Biochemist: The target is the putative DNAJ homolog subfamily C member 24 from Babesia.

Target sequence: MDPSVLRDLVKAATVLKLNNKPSIDRQDVRRSYRQAVKEVHPDKSGGSADAFNEVKWAYVILERYFDHVHDSANAGRPQGHAFHQPLNRDDLLFSEGDGAYFHQCRCGDLVEIATVVIALGITSYTCETCSLVYTLKHD

Starting minibinder sequence: SMSFKAKVKRIVKELSEKLPGRPREEIEREVEKAVRKNFPKDSEEDLRSIFNIVLYQVLMKLAQ

The predicted pose of the binder on its target:
């Protein structure tokens, strides 16, 4: 998964308060969106247009992700296999304060794997420095 | 609020500026001291992992 897309997904899930869930499906996103809209709607006391726009942005980002997952499953899309390296979660350093696991890439840079993107079902992670692709093993 | 990546980057920068030309054993001691200072509540297993991460990055910078 492209790192910039992962950063957007992490931010969107945080806006919708989904970042503490062990698994996130489309219905979780829609339920959280409906609740967030009630809290930030401009017609409500304490609401704001900026907060409402941020909630809408987060919903669009996450719905787009689930649309992509659905379309890929229906198309039976071939997988690229070049430079995939397996990762075991047990071998990764976990930071509770960051909500993420860390792997040191062969190039020396740190690959950050947020728990929220794991909850979204993402298993493929790319080092931003050297472009090596890692696959988080199911365990 | 300093993230894990930011702490590592700061430690690596400080040590790579301080330690050019020093013997490997001195570099390892300085990395261990800095890691224990900056991660005082982490388990010994996690500290070993953090040490290996930081040592690798310091050695890579010193070799440049």
């Amino acid at each position: 998964m492209d790192p910039s897309v992962l950063r957007d997904l992490v931010k969107a899930a945080t806006v919708l308060k989904l970042n503490n869930k062990p698994s996130i499906d489309r219905q979780d996103v829609r339920r959280s969106y409906r609740q967030a809209v009630k809290e930030v709607h401009p017609d409500k006391s304490g609401g704001s247009a900026d907060a409402f726009n941020e909630v809408k942005w987060a919903y669009v980002i996450l719905e787009r992700y689930f649309d992509h997952v659905h379309d890929s499953a229906n198309a039976g899309r071939p997988q690229g296999h070049a430079f995939h390296q397996p990762l075991n979660r047990d071998d990764l350093l976990f930071s509770e304060g960051d909500g993420a696991y860390f792997h040191q890439c062969r190039c020396g840079d740190l690959v950050e794997i947020a728990t929220v993107v794991i909850a979204l079902g993402i298993t493929s992670y790319t080092c931003e420095t050297c472009s090596l692709v890692y696959t988080l093993k199911h365990d | 609020s300093m993230s894990f990546k930011a702490k590592v980057k700061r430690i690596v920068k400080e040590l790579s500026e301080k330690l050019p030309g020093r013997p490997r054993e001195e570099i390892e001691r300085e990395v261990e001291k800095a890691v224990r200072k900056n991660f005082p509540k982490d388990s010994e297993e996690d500290l070993r992992s953090i040490f290996n991460i930081v040592l690798y990055q310091v050695l890579m910078k010193l070799a440049q």

Structural biologist: All structures and effects on binding here are computed predictions, with no experimental test behind them.

Biochemist: What does the first step, I53L/Y56S in the binder, do?

Structural biologist: It ranks far worse than the starting design, our baseline. In the binder's third helix, I53 rests against target Q104 and L110, while Y56 lies against target Q104 and G108 and hydrogen-bonds to the R106 backbone. Serine probably cannot reach as far, but the variant has no reliable placement to confirm that.

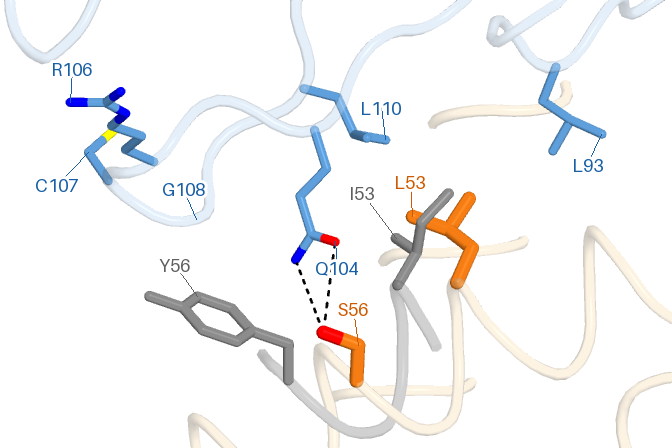
I53L/Y56S near target Q104, R106, G108 and L110, with old side chains gray, new ones orange and target residues blue. The close-ups each come from a single predicted structure, whose polar contacts are dashed; some don't hold up in repeat predictions, and the text doesn't count them.

Biochemist: And S3H/I53N?

Structural biologist: This ranks far worse too, and how it sits on the target is uncertain. Binder S3 only grazes target D98. A polar asparagine may suit target L110 less well than isoleucine does, though either substitution could be responsible.

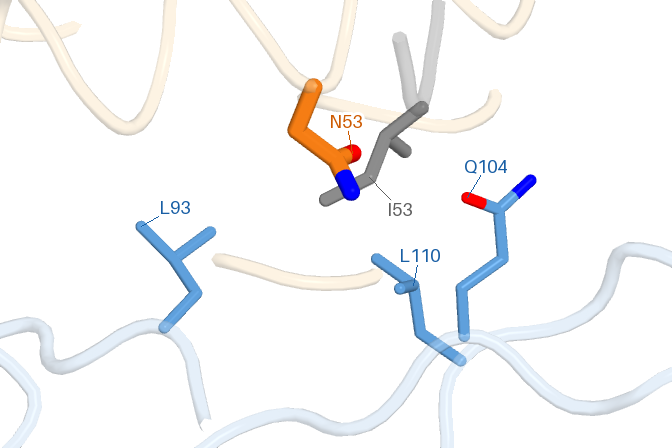
I53N beside target L93, Q104 and L110.

Biochemist: How does I50M/I53V fare?

Structural biologist: Far worse, with no dependable model of the complex. In the baseline, binder I50 meets target L93, and I53 meets target Q104 and L110. Both replacements are hydrophobic, which suggests that size and shape matter as well.

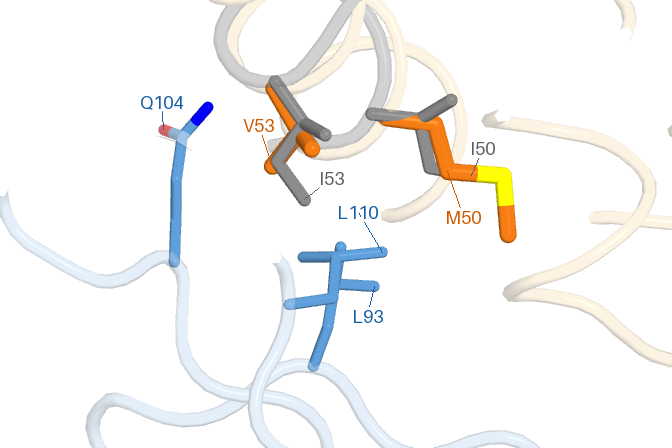
I50M/I53V with target L93, Q104 and L110.

Biochemist: What about F4L/I53M?

Structural biologist: That pair ranks better and becomes the baseline. In the binder's first helix, L4 keeps the packing against target L93 and F102 and the backbone hydrogen bond with D98, but gives up L110. Binder M53 retains isoleucine's contacts and also reaches target L93, plausibly through its longer, flexible chain. Elsewhere, binder Q57 gains packing against target G108, and K5 loses it against target F102. Neither substitution can take the credit alone.

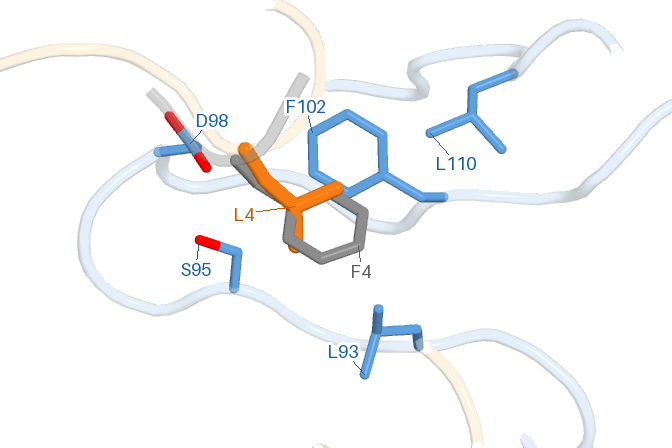
F4L among target L93, D98, F102 and L110.

Biochemist: Where does L4M/K9M land?

Structural biologist: It ranks far worse than the new baseline and cannot be placed with confidence. Binder K9 has no consistent target partner, so disturbing the fit of L4 against target L93 and F102 is a possible cause, although K9M may contribute.

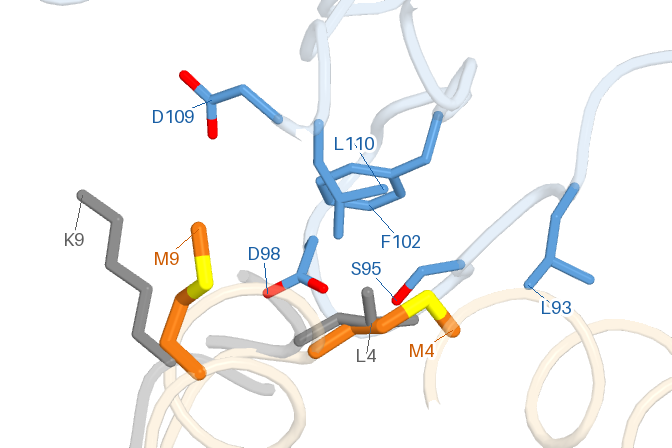
L4M/K9M near target L93, F102 and D109.

Biochemist: What happens with M53V/Y56L?

Structural biologist: The ranking is much worse. Binder V53 still meets target Q104 and L110 but no longer reaches L93. Binder L56 only brushes target Q104, losing tyrosine's packing and its hydrogen bond to the R106 backbone. The smaller side chains seem to leave this surface poorly covered.

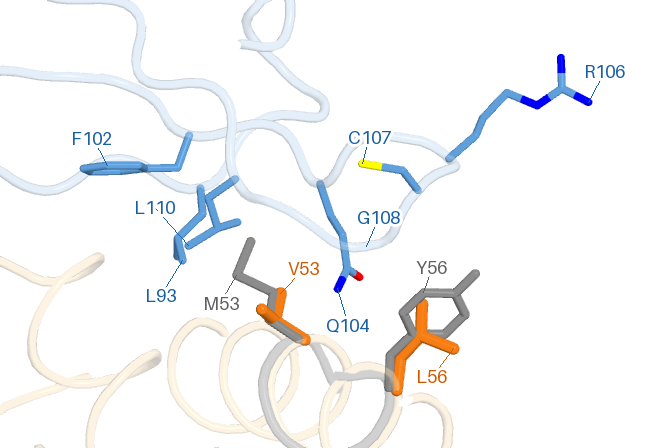
M53V/Y56L with target L93, Q104, R106 and L110.

Biochemist: And L4V/K5G?

Structural biologist: Far worse again, without a trustworthy binding arrangement. Baseline K5 lies against target L110 and hydrogen-bonds to its backbone. Glycine removes that side chain and tends to destabilize helices, while valine shortens the binder's reach toward target L93 and F102. Any of these could matter.

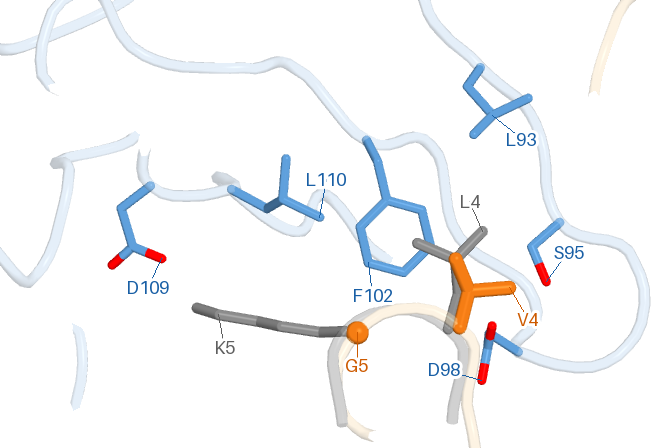
L4V/K5G overlaid on the earlier design's pose, near target L93, F102 and L110.

Biochemist: How does D46E/M53L compare?

Structural biologist: It ranks far worse. Binder D46 and M53 both touch target L93 in the baseline. A longer acid or a shorter, branched hydrophobe might spoil that fit, but the variant's position is too uncertain to tell.

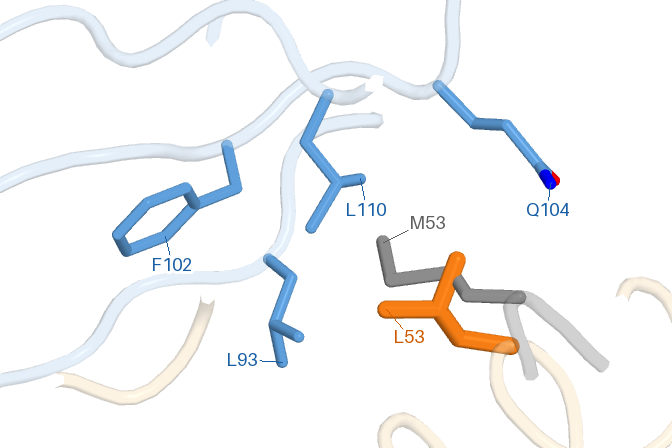
M53L among target L93, F102, Q104 and L110.

Biochemist: What comes of L4H/D46V?

Structural biologist: A far worse ranking, and no convincing complex. Histidine brings a polar ring to the hydrophobic target pair L93 and F102, which may be unfavorable. Valine also removes the charge at binder position 46, beside target L93, so the cause is unresolved.

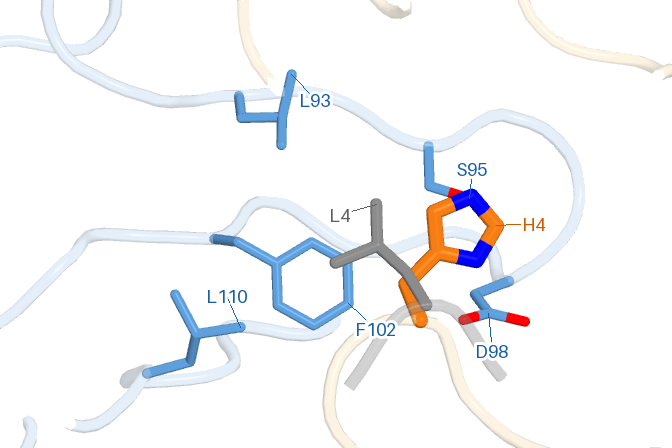
L4H near target L93, D98 and F102.

Biochemist: What about K5A/M53I?

Structural biologist: This step ranks much worse. Binder A5 touches target F102 but loses lysine's packing and hydrogen bond with L110. Returning to isoleucine at binder position 53 drops the target L93 contact, and the backbone hydrogen bond with Q104 also disappears. Binder Y56 stops packing against target Q104 too, so the losses span both contacting helices.

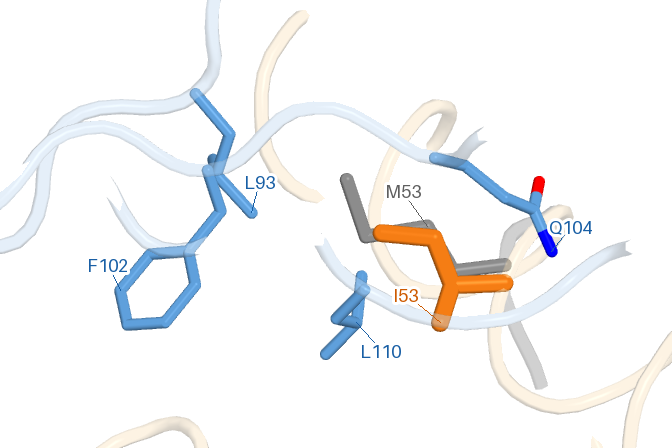
M53I beside target L93, Q104 and L110.

Biochemist: And L4M/S49V?

Structural biologist: It ranks far worse, and its placement is unclear. Binder S49 only skims target L93, whereas L4 nestles against target L93 and F102. Both variants containing L4M fare badly, hinting that leucine's shape suits this site, though neither isolates the substitution.

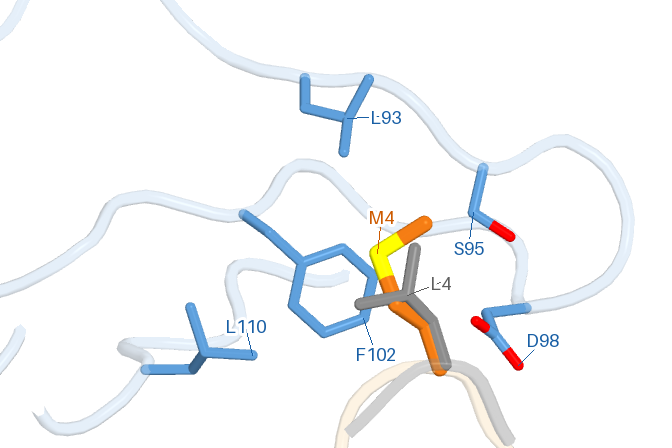
L4M with target L93, D98 and F102.

Biochemist: How does Q57A/M60L do?

Structural biologist: It ranks better, and both substitutions pass into the baseline. Binder A57 loses glutamine's packing and hydrogen bond with target G108, only grazing Q104 and G108. Binder L60 lightly touches target R106, C107 and G108, where methionine brushes just C107. These contacts don't explain the gain. Alanine's strong preference for helices might help, but that is conjecture.

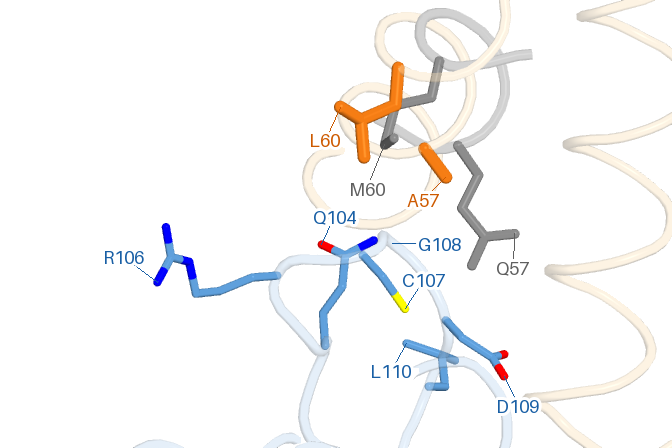
Q57A/M60L near target Q104, R106, C107 and G108.

Biochemist: What does S3K/L60D give?

Structural biologist: A far worse ranking. In place of serine's faint contact, binder K3 packs against target D98 and forms a salt bridge with E112. Binder D60 keeps only a slight touch on target C107. Putting a charged, poor helix former beside that target loop may outweigh the new salt bridge, though the two effects cannot be separated.

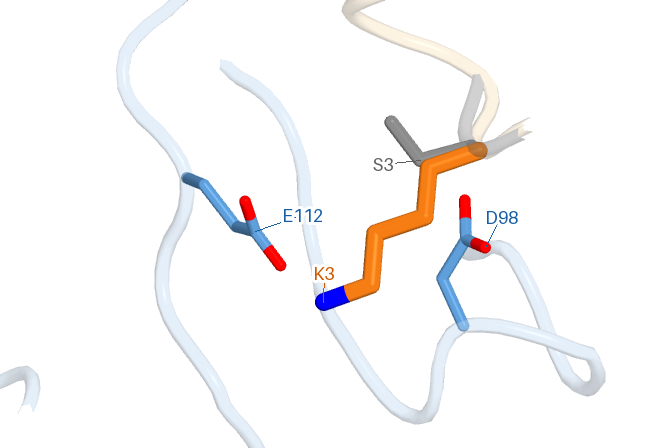
S3K with target D98 and E112.

Biochemist: And N52D/Y56N?

Structural biologist: It ranks about the same, so the baseline stays. Binder position 52 grazes target Q104 either way. Binder N56 gives up tyrosine's contacts with target R106 and G108, but still packs against Q104 and adds a hydrogen bond to it. That pairing of amides may compensate, suggesting the aromatic ring is replaceable.

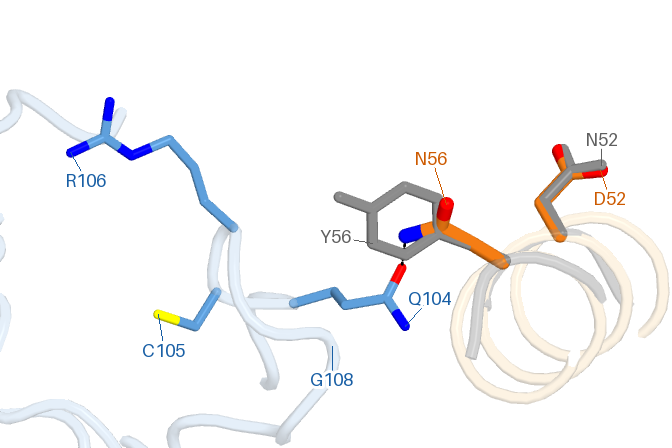
N52D/Y56N near target Q104, R106 and G108.

Biochemist: What is the effect of K9R/N52D?

Structural biologist: The ranking is essentially unchanged, and neither substitution is kept. Binder K9 hardly reaches target D109, whereas R9 forms salt bridges with target D109 and E128. Binder D52 still only grazes target Q104, while binder K5 and A57 gain packing against target F102 and G108, respectively. The extra contacts bring no clear benefit, perhaps because water competes for the charged groups.

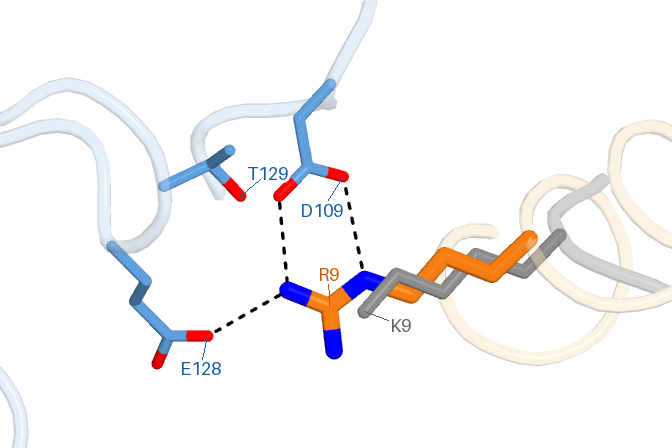
K9R with target D109 and E128.

Biochemist: How about S3N/K5E?

Structural biologist: That ranks far worse, with no credible bound arrangement. Besides changing binder S3 next to target D98, it replaces the lysine that hydrogen-bonds to the target L110 backbone. Glutamate's charged side chain cannot donate such a bond and may be repelled by target D109 and E112.

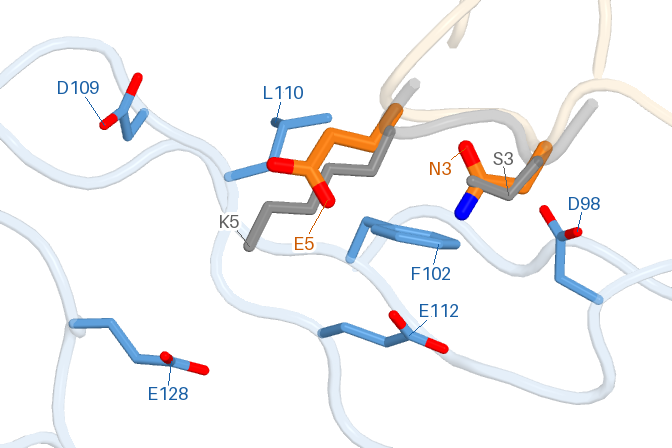
S3N/K5E near target D98, D109, L110 and E112.

Biochemist: Which design is best overall?

Structural biologist: The one carrying F4L/I53M/Q57A/M60L. It ranks far better than the start, and its interface is confidently predicted.

Final sequence: SMSLKAKVKRIVKELSEKLPGRPREEIEREVEKAVRKNFPKDSEEDLRSIFNMVLYAVLLKLAQ

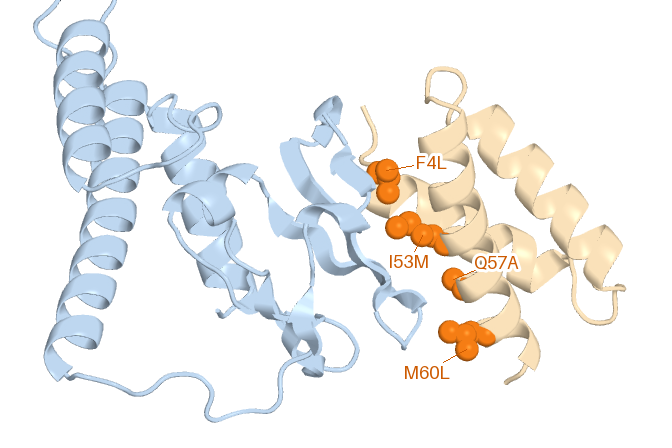
The final complex, with the target pale blue, the binder pale orange and side chains that differ from the start as orange spheres.

Biochemist: So what does this target want from a binder?

Structural biologist: The predictions favor closely fitted hydrophobic coverage of target L93, F102 and L110, together with hydrogen bonds involving the backbone. In the binder's first helix, that means leucine at 4 against target L93 and F102, lysine at 5 bonding to the target L110 backbone, and V8 against that same residue. In its third helix, D46 and I50 meet target L93, while a long, flexible methionine at 53 spans target L93, Q104 and L110. Binder position 56 appears to need a side chain that both packs against target Q104 and makes a hydrogen bond, as tyrosine and asparagine do. Alanine at 57 and leucine at 60 are favored as a pair.

Because the substitutions come in pairs, individual warnings are tentative. Still, the predictions argue against replacing binder L4 or K5, putting shorter or polar residues at 53, using serine or leucine at 56, or placing aspartate at 60. Added salt bridges are no guarantee of stronger predicted binding.